# Side-chain swaps in a minibinder against a DUF86 protein

The target was a bacterial DUF86 domain-containing protein, and the binder was a 93-residue minibinder. All structures and binding outcomes were computed, and none was measured.

Target: MDTDNTTIHDLLFTLYERTSQTFTKEELEWFAGAIEQAEIVATSLQGAISNAAFLIEQESMLSVKHHMPDLLWSTMHQLDAIRGLLHVGGSAAYRLRHPEKFEKKESKPTADIEQLRKQV

Starting design: MSKKERLERLFAEFMAGGGPRALAMKADEIDEVEDLIEEVFGDDEEEAEEIREIFEHLLRNAARYAERVLEFADDEEDLEAAERFLERLRRRR

A model of the two together, with the target as the first chain:
């Protein structure tokens, strides 16, 4: 069972893959922004690691040792979130650059197909 | 809760992330941290200065994070929290 844990990355990727086929250009642009969100999270993570390293070197009279396990677990979760944001954002950005690989003809819009299905 | 325990909790809060909105709360807490350092360690100026050096390190990393939030975030409340934190740091000087 130790290899069966679902990660944040796995959840984000699965949800994106199952829903992305119908995304509009505007939705793809929104998801491509996940790359920028990953940079924000990465900066937070870099700070947390830097803070921990600095405090360990200082051996301060402040007792922060019992916060280290929580910090390390938070670091692992932030890394997992970064991987998910980059995977989803990168996939969206790729589709924006290569619309021909995902585009259907505009003369046969999805709206017409959806109306036929609703009338059944 | 003792003053030292409160100071330790505040340091842990600054050490951790917390998202962009935590920056507004951290901005409001800077004065309390500085007061607590003096109250807990004021009798030993070398130790108090070591603790202040640690706090400056925490503040520098929070400032870098706040600058990234200003650069890339698209949520108005997140941007406002980051601006509030950076403005508070400017007023320290």
């Amino acid at each position: 069972m130790d290899t069966d844990n679902t990660t944040i990355h796995d959840l984000l990727f699965t949800l994106y893959e199952r829903t992305s086929q119908t995304f509009t250009k505007e939705e793809l642009e929104w998801f491509a922004g996940a790359i920028e969100q990953a940079e924000i999270v990465a900066t937070s993570l870099q700070g947390a690691i830097s803070n921990a390293a600095f405090l360990i070197e200082q051996e301060s009279m402040l007792s922060v040792k019992h916060h280290m396990p929580d910090l390390l677990w938070s670091t692992m979760h932030q890394l997992d979130a970064i991987r998910g944001l980059l995977h989803v954002g990168g996939s969206a950005a790729y589709r924006l650059r290569h619309p021909e690989k995902f585009e259907k003809k505009e003369s046969k819009p999805t709206a017409d197909i959806e109306q036929l299905r609703k009338q059944v | 809760m003792s003053k030292k325990e409160r100071l330790e909790r505040l340091f842990a809060e600054f050490m951790a992330g917390g998202g962009p909105r935590a920056l507004a709360m951290k901005a409001d807490e800077i004065d309390e941290v500085e007061d607590l350092i003096e109250e807990v360690f004021g009798d030993d100026e070398e130790e108090a200065e070591e603790i202040r050096e640690i706090f400056e390190h925490l503040l520098r990393n929070a400032a870098r994070y706040a600058e990234r939030v200003l650069e890339f975030a698209d949520d108005e409340e997140d941007l406002e929290a980051a601006e509030r934190f950076l403005e508070r740091l400017r007023r320290r000087r």

The binder's third helix lay along a target helix, with Phe72 and Tyr65 near target Ile40, and His57 and Asn61 hydrogen-bonded to target Ser50. Its first helix met the target loop carrying Met61 and Leu62. Each variant was built on the reference, the best design up to that point.

## 1. E53D

After E53D, the binder was predicted to bind as before, and the reference stayed. Glu53 had rested against target Phe54, which the shorter aspartate hardly reached. That contact apparently mattered little.

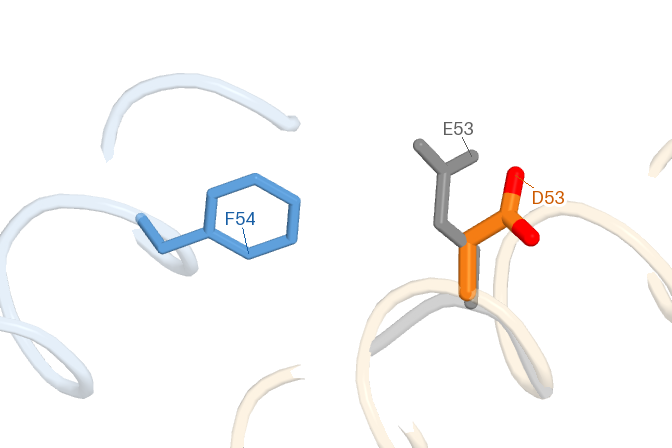
E53D beside target Phe54, with the old side chain gray, the new one orange and target residues blue. These views use one predicted model apiece and draw its polar contacts as dashes; the discussion ignores those that don't recur across predictions.

## 2. I54S/R68K

I54S/R68K: predicted binding improved, and this variant became the reference. In helix 3, Ile54 had packed against target Phe54, Leu55 and Gln58, which serine only grazed. Lys68 kept arginine's contact with target Thr43 and added a salt bridge to Glu39. The charge pair may have outweighed the lost packing, but neither swap was tested alone.

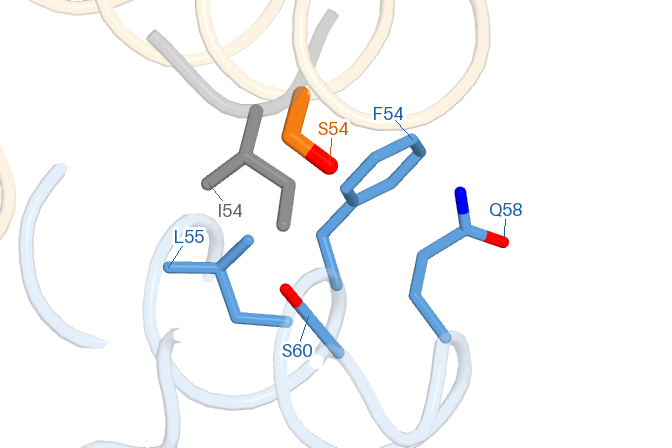
I54S with target Phe54, Leu55, Gln58 and Ser60.

## 3. E50K

When E50K was introduced, modelled binding improved, and the swap was carried forward. Glu50 had scarcely reached target Gln58, whereas lysine lay against Ser60. Binder Glu47 gained contact with target Ser60 and a hydrogen bond to the Met61 backbone, and binder Glu53 bonded to Gln58. A positive charge plausibly suited a loop bearing the target's Glu59.

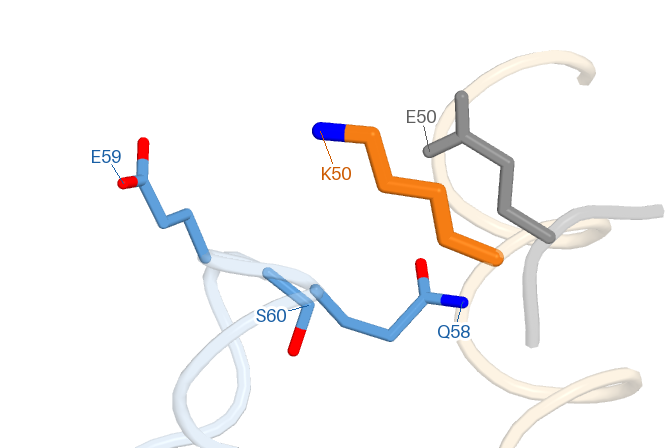
E50K with target Gln58, Glu59 and Ser60.

## 4. K4Q

After K4Q, binding was expected to stay about level, so Lys4 remained. Glutamine made the same hydrogen bond to the target's Met61 backbone, suggesting that this helix 1 position did not need a charge.

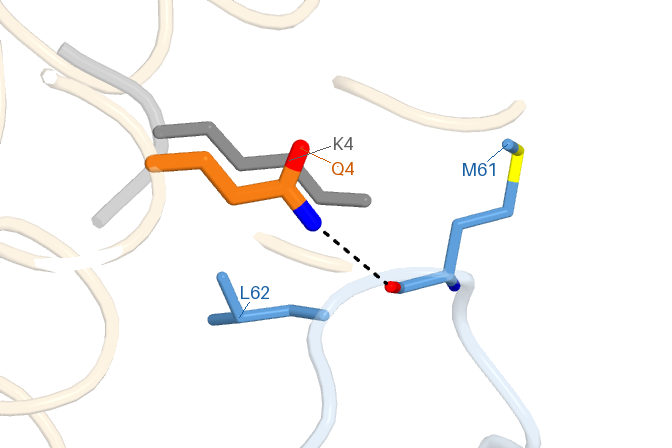
K4Q with target Met61 and Leu62.

## 5. L7Y/V69F

L7Y/V69F: predicted binding deteriorated sharply against the reference. Phe69 packed on target Ile40, which valine had only brushed, but Tyr7 lost leucine's hold on target Leu62. Binder Lys4 and Glu8 also lost their hydrogen bonds to that loop. The bulkier tyrosine may have unsettled helix 1, though the swaps were not separated.

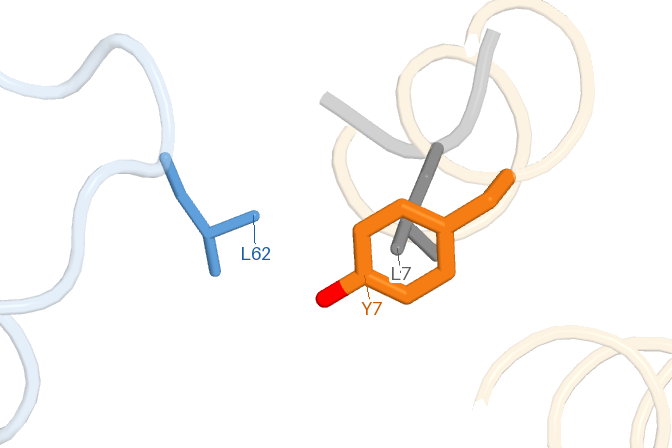
L7Y beside target Leu62.

## 6. E8M/F14Y

When E8M/F14Y was introduced, computed binding declined. Met8 still touched target Leu62, but its nonpolar side chain did not replace glutamate's hydrogen bond to the Ser63 backbone. The backbones of binder residues 14 and 15 also stopped bonding to target Asn51. Either loss could have contributed, and the reference stood.

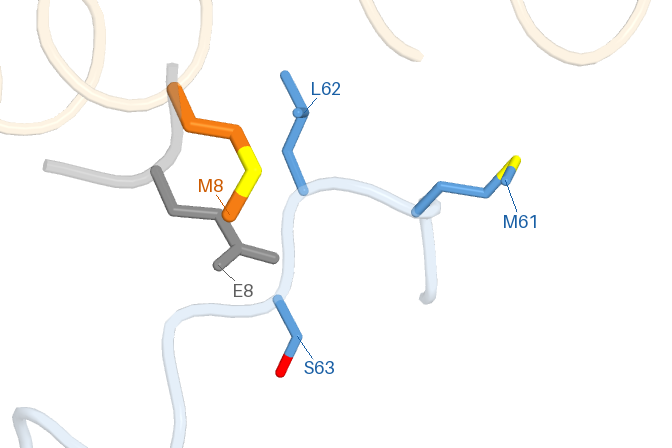
E8M with target Met61, Leu62 and Ser63.

## 7. F11L/F14D

After F11L/F14D, the binder was predicted to bind far more loosely. Phe11 had packed against target Leu55 and Leu62, while the smaller leucine only skimmed Leu62. With Asp14, the backbone bond to target Asn51 disappeared, as did that of binder Met15. Removing both rings probably weakened the hydrophobic support of helix 1, and both phenylalanines were retained.

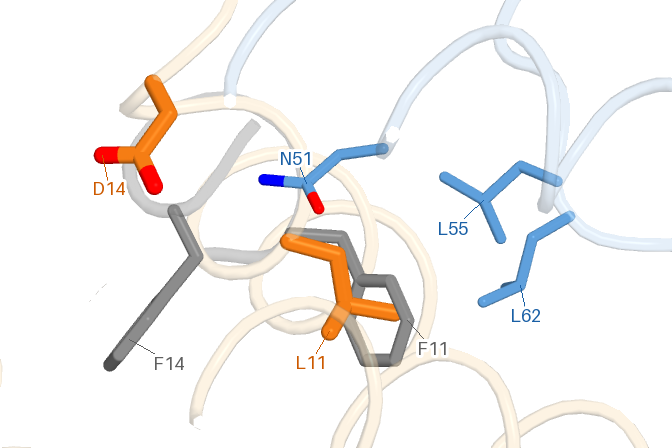
F11L/F14D with target Asn51, Leu55 and Leu62.

## 8. E47L/K50I

E47L/K50I: modelled binding fell far below the reference. Glu47 had touched target Ser60 and Met61 and bonded to the Met61 backbone, but leucine found no stable contact. Ile50 lay against target Gln58 instead of Ser60. Hydrophobic side chains seemed poorly matched to this loop's polar groups.

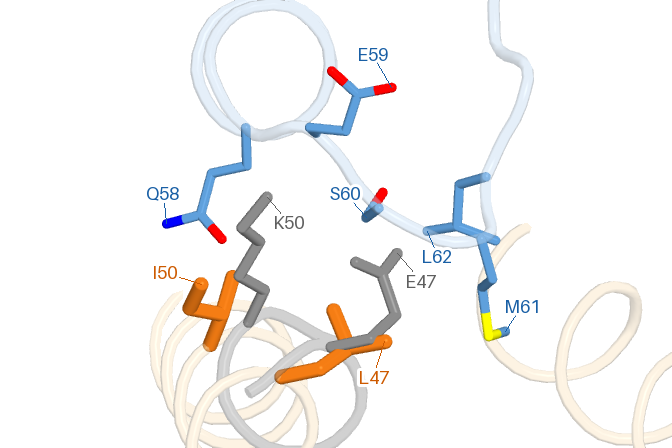
E47L/K50I with the target stretch from Gln58 to Leu62.

## 9. E47L/S54N/F72Y

When E47L/S54N/F72Y was introduced, predicted binding dropped steeply, and the reference held. Leu47 touched target Met61 without glutamate's hydrogen bond. Asn54 gave up target Phe54 and bonded to Ser60, while Tyr72 kept phenylalanine's packing but lost the backbone bond to target Gln37. E47L, shared with the previous variant, was a suspect but had not been isolated.

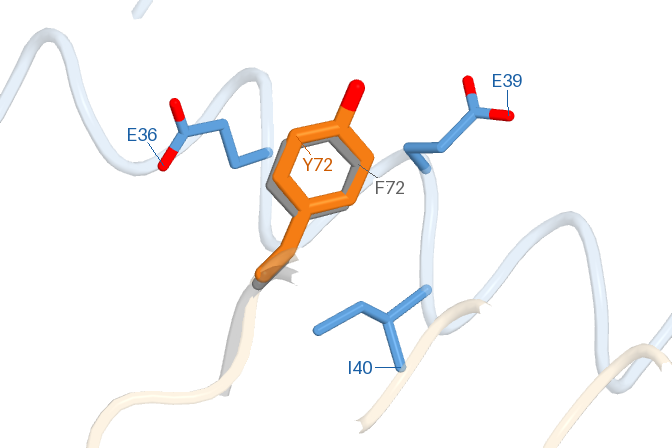
F72Y with target Glu36, Glu39 and Ile40.

## 10. F72I

After F72I, the binder was expected to bind about as well, and Phe72 stayed. Isoleucine covered the same target residues, Glu36, Glu39 and Ile40, without the backbone bond to Gln37. Neither that bond nor an aromatic ring appeared essential.

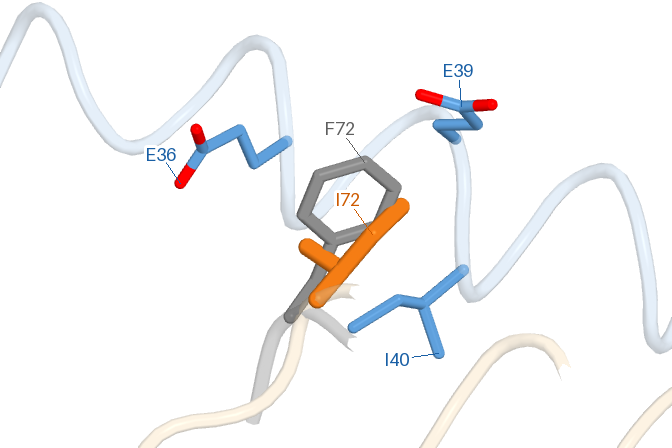
F72I with target Glu36, Glu39 and Ile40.

## 11. I51L/N61D

I51L/N61D: computed binding deteriorated greatly, and the variant was dropped. Leu51 packed on target Leu62 as isoleucine had. Binder Asn61 had hydrogen-bonded to target Ser50 and Asn51, but aspartate kept only the Asn51 bond. Trading an amide donor for a charge mid-interface may have been costly, although I51L could also have contributed.

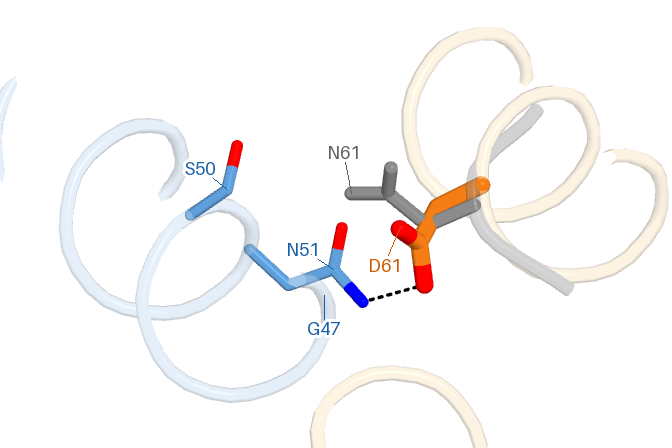
N61D with target Gly47, Ser50 and Asn51.

## 12. E8W/N61T

When E8W/N61T was introduced, expected binding fell far short of the reference. Trp8 reached target His67 but lost glutamate's bond to the Ser63 backbone. Thr61, like aspartate, bonded to target Asn51 and missed Ser50. This again hinted that asparagine's shape suited the site, though tryptophan's bulk was another possible cause.

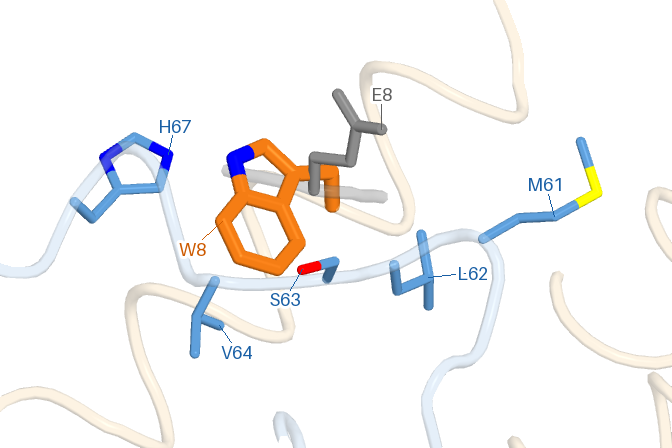
E8W with target Met61, Leu62, Ser63, Val64 and His67.

## 13. E47V

After E47V, the binder was predicted to bind much more weakly, so Glu47 was kept. Valine still touched target Met61 but lost Ser60 and the hydrogen bond to the Met61 backbone. This lone swap showed that position 47 mattered in this reference, probably through its polar attachment to the loop, consistent with both leucine variants.

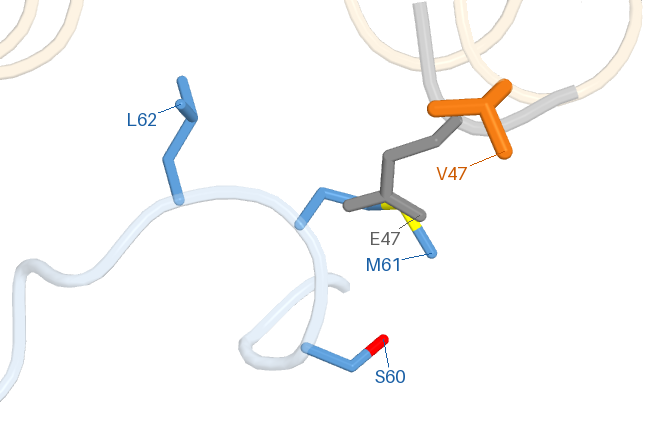
E47V with target Ser60, Met61 and Leu62.

## 14. H57I/L58M/N61L

H57I/L58M/N61L: predicted binding deteriorated severely, and the reference stood. Binder His57 and Asn61 had hydrogen-bonded to target Ser50, and Leu58 had packed on target Asn51. The complex could not be placed reliably, so new contacts were unknown. Isoleucine and leucine side chains cannot form those bonds, which was a plausible cause.

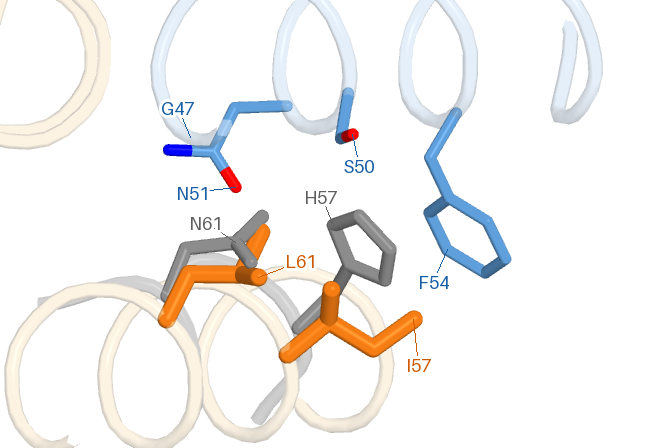
H57I/N61L with target Gly47, Ser50, Asn51 and Phe54.

## 15. E47K/K68Y/A73L

When E47K/K68Y/A73L was introduced, modelled binding declined drastically, and nothing was carried forward. The swaps removed loop-binding Glu47 and the lysine paired with target Glu39, and enlarged Ala73, which had only brushed target Gln37 and Ile40. No dependable binding arrangement emerged, so contacts could not reveal which swap was responsible.

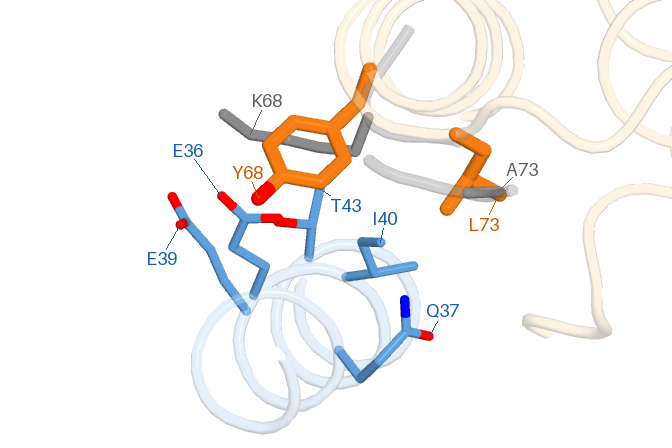
K68Y/A73L with target Glu36, Gln37, Glu39, Ile40 and Thr43.

## 16. A16M/I51N/L58M

After A16M/I51N/L58M, the binder was predicted to bind more tightly, and this variant became the reference. Met16 packed against target Asp70 and Leu71, where alanine had hardly reached. Binder Asn51 traded isoleucine's contact with target Leu62 for Ser60 and Met61, bonding to the Met61 backbone. Met58 kept leucine's contact with target Asn51 and added Leu55.

Binder Leu7 and Glu8 shifted from target Leu62 to Met61, which Phe11 now also touched, and Lys4 lost its hydrogen bond. Wider packing and the new loop bond may have worked together, but no swap was isolated.

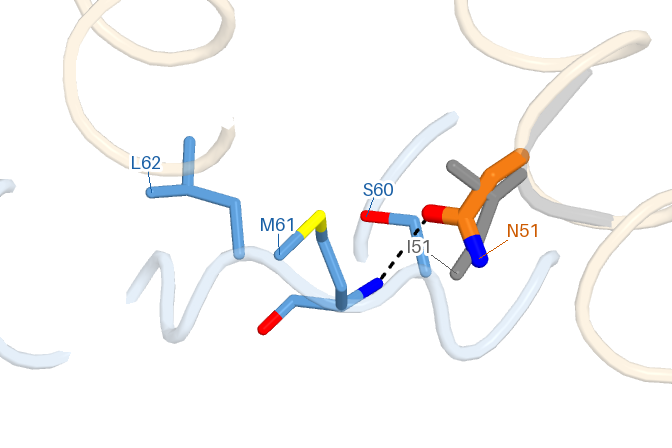
I51N with target Ser60, Met61 and Leu62.

## The resulting design

The best design carried A16M/E50K/I51N/I54S/L58M/R68K. It was predicted to bind far better than the start, with a confidently modelled interface.

Final design: MSKKERLERLFAEFMMGGGPRALAMKADEIDEVEDLIEEVFGDDEEEAEKNRESFEHMLRNAARYAEKVLEFADDEEDLEAAERFLERLRRRR

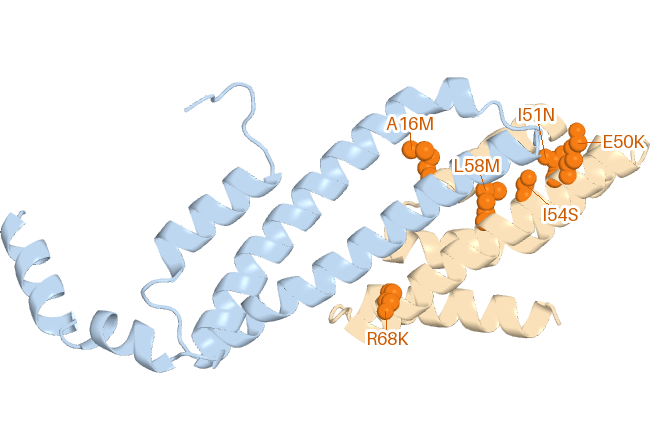
The whole final complex, with the target pale blue, the binder pale orange and side chains changed from the start as orange spheres.

## What this target wants from a binder

At the center, the predictions favored binder His57 and Asn61 as hydrogen-bonding partners for target Ser50 and Asn51. They favored hydrophobic side chains around them: Phe11, Met15 and Met58 against the target's Leu55, Met61 and Leu62 region, and Met16 by Leu71. Near target Ile40, Tyr65 provided packing, and position 72 accepted phenylalanine or isoleucine.

Lysines at binder positions 50 and 68 suited the acidic edges, ending in salt bridges with target Glu59 and Glu39. The target's Met61 backbone appeared to need a polar partner, supplied by binder Glu47 in earlier references and by binder Asn51 at the end. Binder positions 4 and 53 tolerated the conservative swaps tried.

The predictions argued most directly against a hydrophobic side chain at binder position 47. They also disfavored replacing binder Glu8, Phe11, Phe14, His57 or Asn61, or putting tyrosine at position 7, although those swaps were tested only in combinations.